User: What surface does this nanobody cover on its target, a four helix bundle protein from Sandaracinus amylolyticus?

Target: MSGNEGVLDVEVVAERAVARLGENAERLRTRSRWLADQVERAAGSLLLNLGEQRHNARGNRRLRLETAAGSASELRSALRFARLYRHLDAAVCEEIDRDLDRVLAMIWRMRRRCGA

Starting nanobody: QVQLVESGGGSVQAGGSLRLSCAASGSISSFYSLGWFRQAPGKEREGVAALLRRTGGTYYANSVKGRFTVSLDNAKNTVYLQMNSLKPEDTALYYCAATSRVSIYWFRPEAYDYWGQGTQVTVSA

Co-folded model of the target and the binder:
């Protein structure tokens, strides 16, 4: 019996990224309330759409995945801003960015398997 | 409507342990975050621990890392806070909280929609 090679669930990787943002959220908010609000909105959208896509018909599932990818990309842009203006430590931004990059790669694969 | 009821508080000497329980009267399956907060006299309510229900991820305030552990028993709809190596500064009224809203501010009281009435923890020197 061959074992199933487990691929990390996209929701697990996304939640890990959002959790790291949460650990730094008050620091970010103190330095830029506007950016912190954008990060909260995008993080919420990312997790919500990844959670909902598994309950939708094929067309809506694809839309949910596209929205999640947009939210992940938006978070990466916010992290570049936070790093540029030293709102968060560069190492923290890089760690979160790596997880978001993995999320985008996973979403891309899921979208290809979401046949139309 | 979900009701949250804390129990397990009490008095203990410094270095001791207590286990708090938070029983939910309804389903917790729709919640995003379950949290423990505390409020000492004259202070603001502060976050202590959070559990992200879907993945089971756990997060702690720096002041309690390594000493406190949050866990969930899905079968009993009960959240636990195991508190070890207790210190006098841990003396506070402890609250269980829950929310279905996604937030990166899970240690802020404003992120939570449902609250228990609290259980007192007193740690003597």

Reply: It covers a helical face where glutamates surround small and hydrophobic residues. All structures and binding changes here are computed predictions, unconfirmed by measurement. Numbering is sequential along each chain, not by an antibody scheme.

User: Binder Arg108 in CDR3 forms a salt bridge with target Glu26 and lies against target Arg29. How does Arg108Glu compare with the start?

Reply: It probably underperforms, and no reliable pose emerges. Repulsion from target Glu26 may outweigh any attraction to Arg29. The start remains the parent sequence.

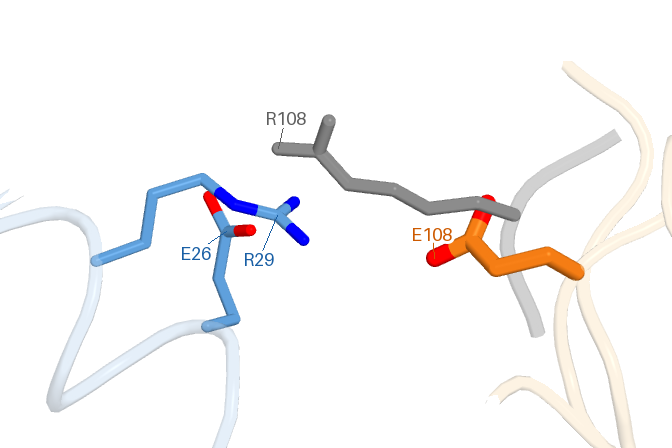
Arg108Glu beside target Glu26 and Arg29, with the old side chain gray, the new orange and target residues blue. Dashes in these pictures mark polar contacts in a single prediction; only those that persist from model to model count as bonds in the text.

User: Binder Ser103 in CDR3 grazes target Glu40. Does Ser103Lys strengthen or weaken the complex?

Reply: It is predicted to strengthen it greatly, and joins the parent sequence. The lysine has no lasting contact, so general attraction to this acidic face may be responsible. Nearby contacts also rearrange, and binder Arg108 loses its bridge to target Glu26.

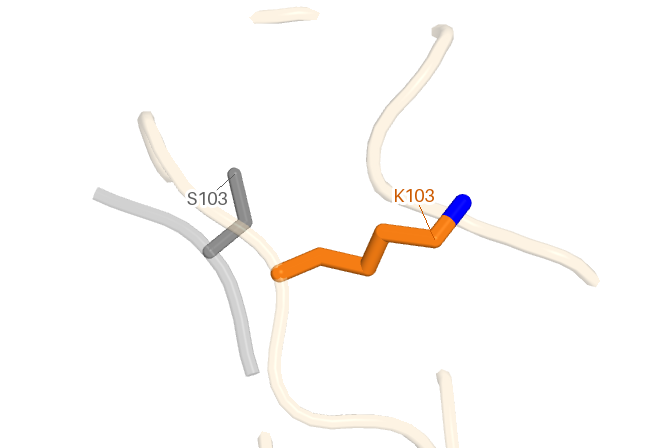
Ser103Lys, with no target residue close enough to draw.

User: True or false: Leu52Arg, Arg54Ala and Ile104Thr would favor binding. In CDR2, Leu52 touches target Glu15 and Arg54 sits near the target's own Arg54; CDR3's Ile104 contacts target Val18, Glu40, Ala43 and Gly44.

Reply: False; they are predicted to disfavor it strongly, leaving no dependable pose. Lost hydrophobic packing is plausible, though no single mutation can be blamed.

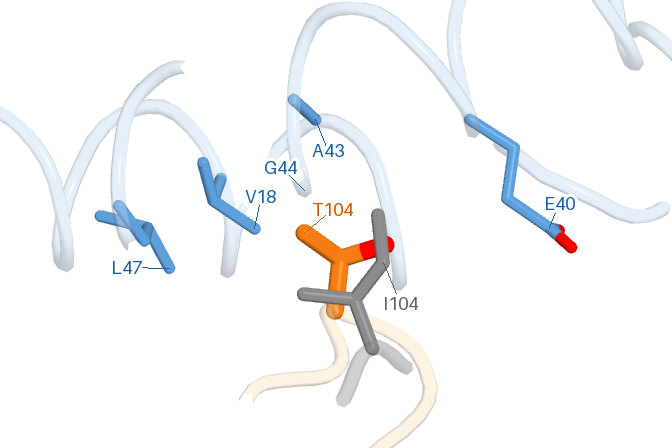
Ile104Thr amid target Val18, Glu40, Ala43 and Gly44.

User: Should Tyr59Asp and Val102Ala go into affinity maturation? CDR2's Tyr59 hydrogen-bonds to target Glu15 and touches Ala19; CDR3's Val102 meets target Leu47 and Leu48.

Reply: No; they seem to undermine predicted binding severely. No convincing pose appears. Aspartate may repel the glutamates, while alanine offers the leucines less surface.

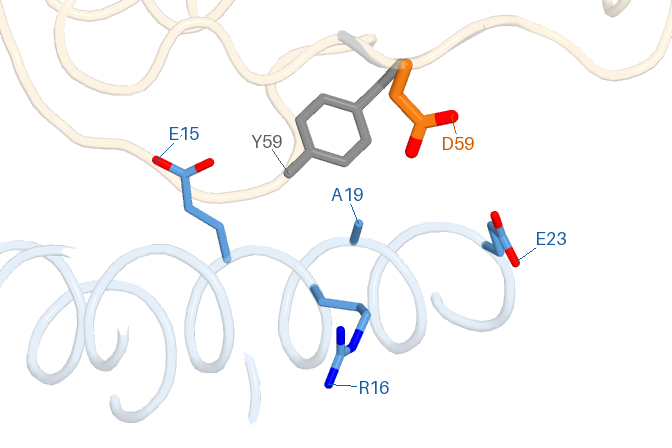
Tyr59Asp near target Glu15, Ala19 and Glu23.

User: Evaluate Gly57Tyr in CDR2 with Lys103Ser. Neither current residue holds a steady target contact.

Reply: This variant probably underperforms the parent sequence. The pose shifts, with Tyr57 touching target Ala19 and hydrogen-bonding to Glu23, and Ser103 bonding to target Glu40. Losing the positive charge may cost more than these bonds return.

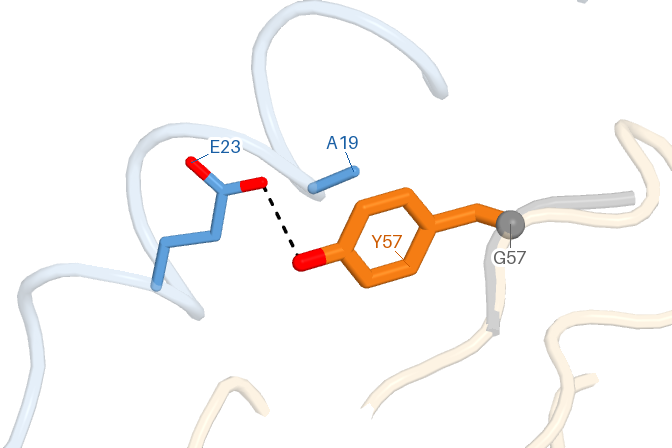
Gly57Tyr beside target Ala19 and Glu23.

User: Do Arg54Ala, Gly57Lys and Arg108Asn strengthen or weaken the complex? Binder Arg54 neighbors target Arg54, Gly57 lacks a partner, and Arg108 now bridges to target Glu40, near Arg29.

Reply: They are expected to weaken it greatly, and the binder has no clear placement. Removing two arginines may reduce attraction to the acidic surface.

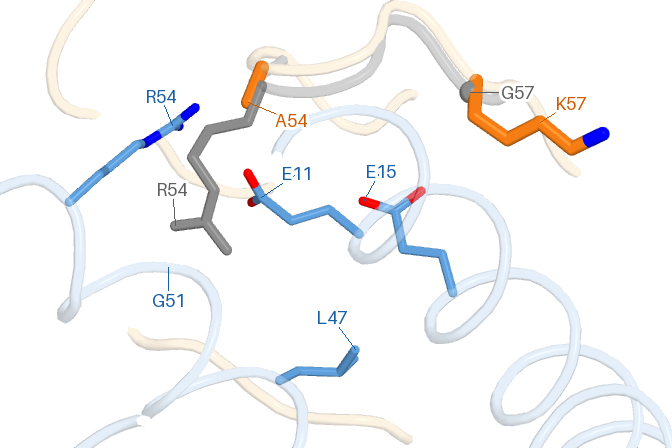
Arg54Ala and Gly57Lys with target Glu11, Glu15 and Arg54.

User: True or false: Leu52Met, Thr55Phe and Tyr105Phe would favor binding. Leu52 touches target Glu15; CDR2's Thr55 hydrogen-bonds to it and meets target Glu11 and Val12. CDR3's Tyr105 contacts target Val18, Leu21, Gly22, Ala25 and Glu40.

Reply: False; modelled binding is far worse. In a shifted pose, Met52 loses contact, Phe55 touches only target Glu15, and Phe105 meets target Ala25, Ala36 and Glu40. A looser CDR2 fit may contribute.

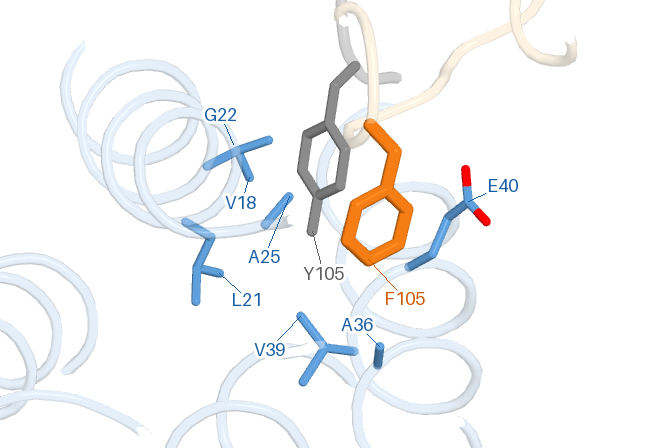
Tyr105Phe among target Val18, Ala25, Ala36 and Glu40.

User: Should Ile28Thr, Gly57Tyr and Tyr105Phe go forward? CDR1's Ile28, like Gly57, has no stable contact, while Tyr105 occupies the patch around target Ala25.

Reply: Yes; they seem to boost predicted binding, and all enter the parent sequence. The pose shifts: Tyr57 touches target Ala19 and hydrogen-bonds to Glu23, Phe105 meets target Ala25, Glu26, Arg29 and Glu40, and Thr28 stays unengaged. Both aromatic mutations also occur in losing variants, so their companions apparently matter.

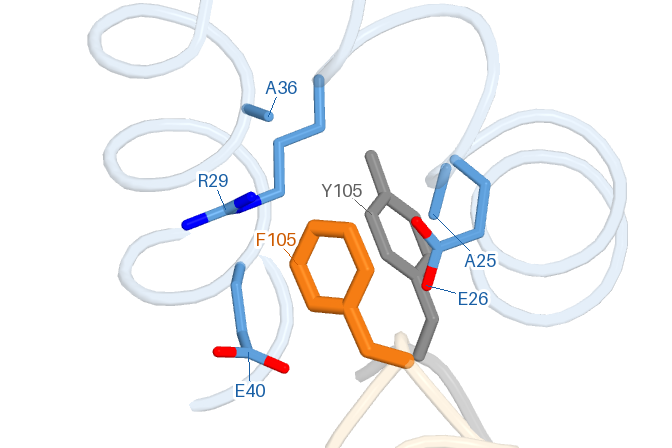
Tyr105Phe beside target Ala25, Glu26, Arg29 and Glu40.

User: Evaluate Thr55Asn with Ile104Arg. Thr55 rests on target Glu15; Ile104 contacts target Ala25 and Glu40, with a backbone hydrogen bond to the latter.

Reply: The pair probably underperforms by a wide margin, yielding no trustworthy pose. Arginine may fit poorly in isoleucine's place despite the nearby acid.

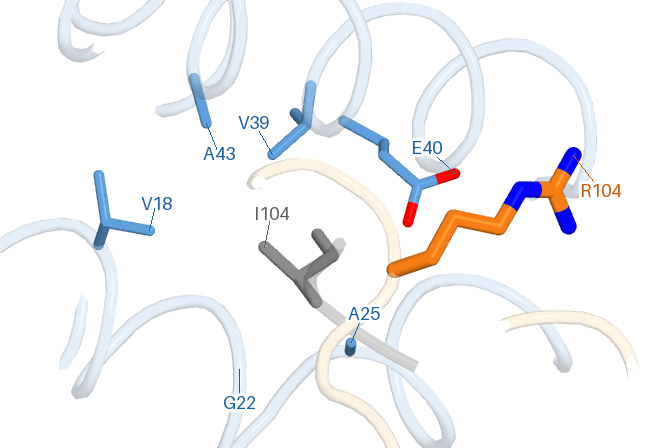
Ile104Arg among target Val18, Ala25 and Glu40.

User: Do Tyr32Val and Phe105Asn strengthen or weaken the complex? CDR1's Tyr32 leans on target Leu47, and Phe105 spans target Ala25, Glu26, Arg29 and Glu40.

Reply: They weaken it sharply in the prediction, with no settled pose. Removing two rings probably sacrifices broad packing surfaces.

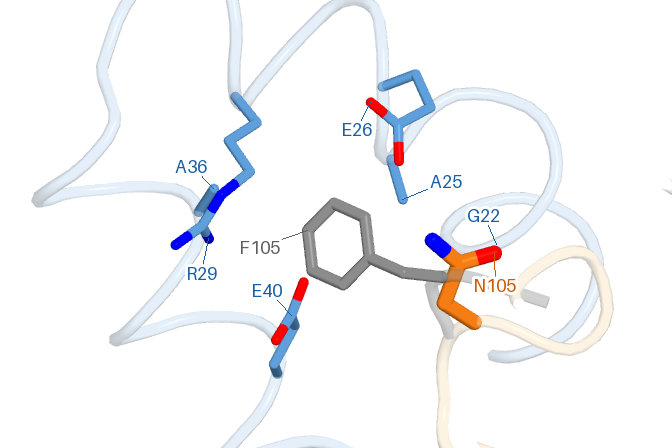
Phe105Asn near target Ala25, Glu26, Arg29 and Glu40.

User: True or false: Tyr32Phe and Thr55Val would favor binding. The current residues touch target Leu47 and Glu15, respectively.

Reply: True, as predicted binding improves, and both join the parent sequence. Each keeps its partner, so contacts don't explain the gain. Shedding hydroxyl groups might make burial less costly.

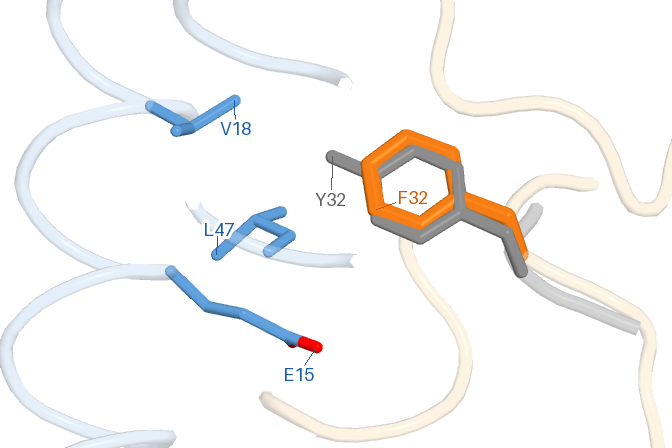
Tyr32Phe with target Glu15, Val18 and Leu47.

User: Should Lys103Arg go into affinity maturation? The lysine now just brushes target Glu40.

Reply: It is optional; predicted binding seems unaffected, so lysine stays. Arginine forms a salt bridge with target Glu40, suggesting that charge matters more than this particular pairing.

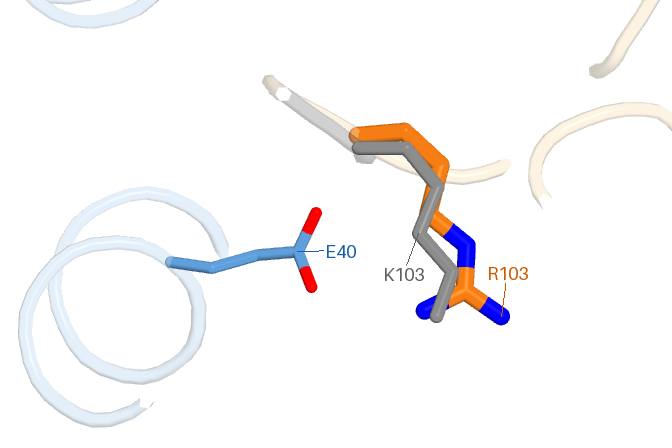
Lys103Arg beside target Glu40.

User: Evaluate Leu52Tyr, Arg54Ile and Val55Asn. Leu52 now touches target Ala19, binder Arg54 forms salt bridges with target Glu11 and Glu15, and Val55 contacts that same Glu15.

Reply: This variant probably falls far below the parent sequence, and its pose is uncertain. Lost salt bridges and disturbed CDR2 packing could both contribute.

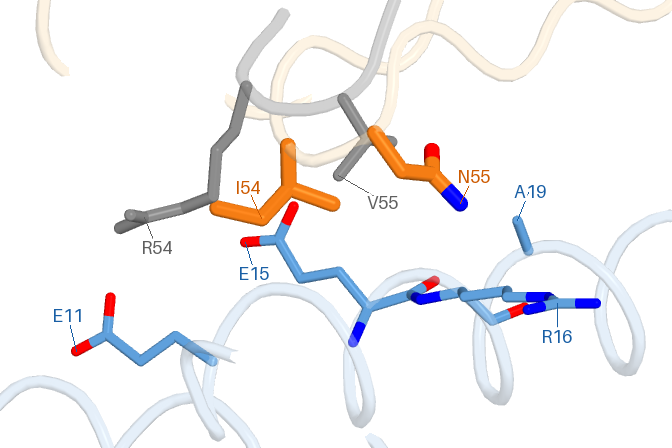
Arg54Ile and Val55Asn near target Glu11, Glu15 and Ala19.

User: Do Phe32Trp, Lys103His and Ile104Tyr strengthen or weaken the complex? Phe32 meets target Leu47, Lys103 skims target Glu40, and Ile104 sits against target Ala25 and Glu40.

Reply: They are predicted to weaken it greatly, with no reliable arrangement. Larger side chains may crowd the interface, and histidine is mostly uncharged at neutral pH.

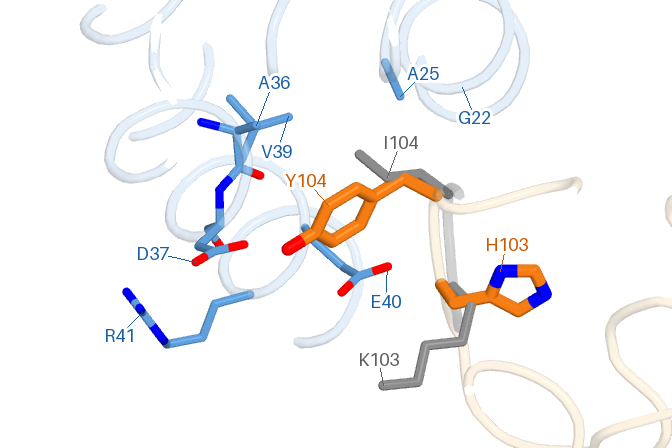
Ile104Tyr and Lys103His near target Ala25, Asp37 and Glu40.

User: True or false: Phe32Tyr and Val55Ile, at the contacts with target Leu47 and Glu15, would favor binding.

Reply: False; computed binding is about the same, and the parent sequence stands. Tyr32 adds target Glu15 and Ile55 adds target Val12. Both may be tolerated, or their effects may cancel.

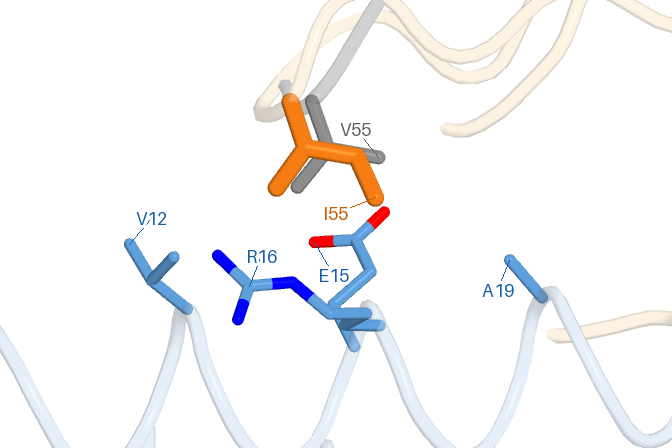
Val55Ile beside target Val12 and Glu15.

User: Should Ile104Gly go forward? The isoleucine lies against target Ala25 and Glu40, its backbone bonded to the glutamate.

Reply: No; it seems to damage predicted binding severely, leaving no credible pose. This lone mutation shows that the side chain matters, probably by filling space and restraining CDR3.

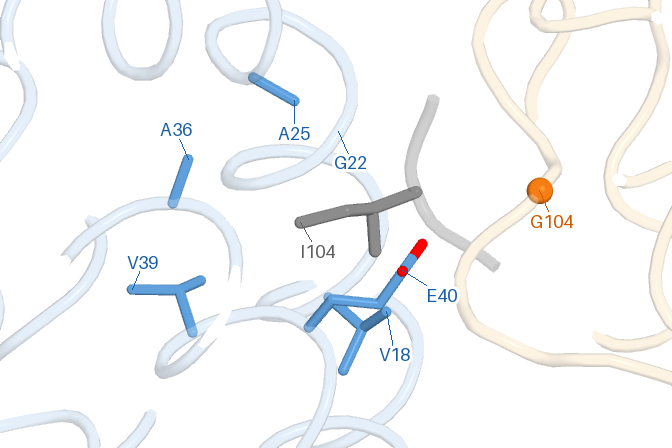
Ile104Gly amid target Val18, Ala25 and Glu40.

User: Evaluate Lys103Ala, given the lysine's marginal contact with target Glu40.

Reply: It probably underperforms the parent sequence. Alanine grazes target Glu40 too, which again suggests a longer-range benefit from positive charge.

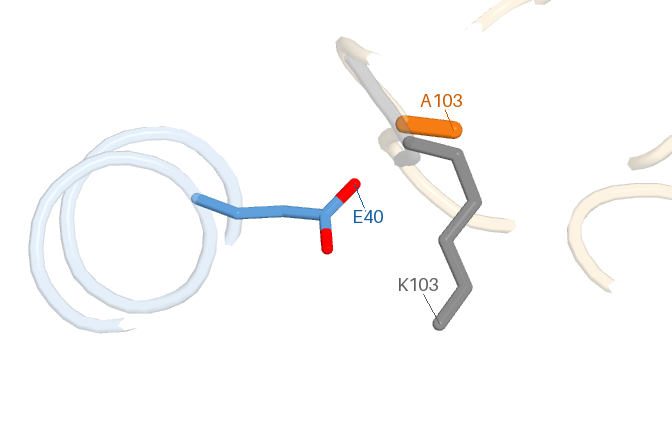
Lys103Ala beside target Glu40.

User: Do Tyr57Asp and Trp106Tyr strengthen or weaken the complex? Tyr57 touches target Ala19 and hydrogen-bonds to Glu23; CDR3's Trp106 covers target Ala19 and Gly22.

Reply: They are expected to weaken it greatly. Asp57 scarcely reaches target Ala19, Tyr106 keeps only target Gly22, and Phe32 leaves target Leu47. Reduced coverage and added negative charge are likely causes.

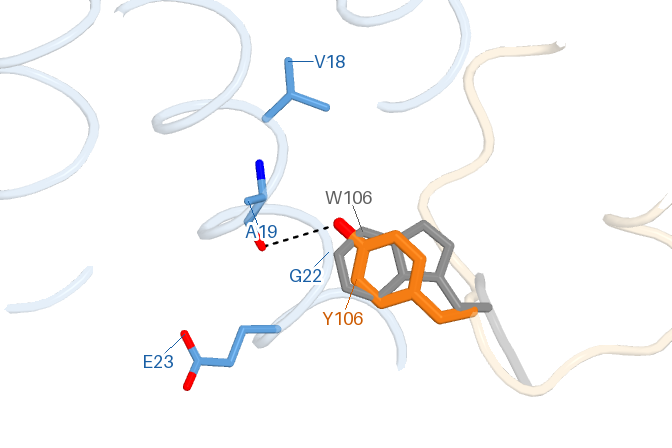
Trp106Tyr near target Ala19 and Gly22.

User: Which design comes out best overall?

Reply: The one carrying Ile28Thr, Tyr32Phe, Thr55Val, Gly57Tyr, Ser103Lys and Tyr105Phe. It is predicted to bind far better than the start, with a confidently modelled interface.

Final sequence: QVQLVESGGGSVQAGGSLRLSCAASGSTSSFFSLGWFRQAPGKEREGVAALLRRVGYTYYANSVKGRFTVSLDNAKNTVYLQMNSLKPEDTALYYCAATSRVKIFWFRPEAYDYWGQGTQVTVSA

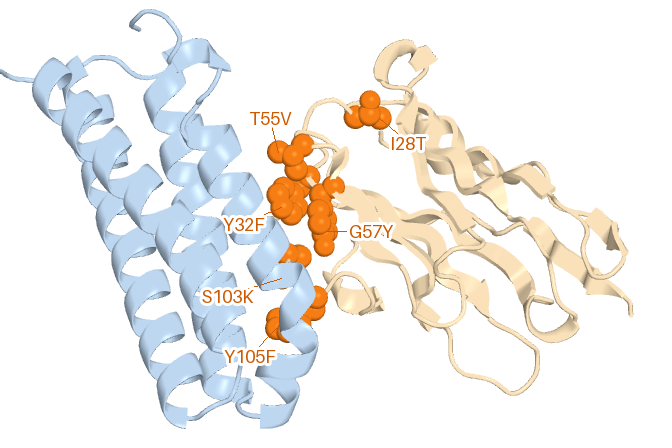
The final complex, with the target pale blue, the binder pale orange and mutated side chains as orange spheres.

User: What does this target want from a binder?

Reply: The predictions favor a hydrophobic CDR3 covering the target's alanines and glycines: Val102 at target Gly44 and Leu47, Ile104 and Phe105 around target Ala25 and Glu40, and Trp106 over target Ala19 and Gly22. In CDR1, an aromatic residue at 32 suits target Leu47.

In CDR2, they favor Leu52 on target Ala19, Arg54 paired with target Glu11 and Glu15, valine or isoleucine at 55, and tyrosines at 57 and 59 by target Glu23. Binder position 103 prefers lysine or arginine, and Arg108 pairs with target Glu26.

They disfavor adding acids near the target's glutamates, shrinking aromatic contacts and replacing Ile104. Only binder positions 103, 104 and 108 are changed alone, so the other preferences are less certain.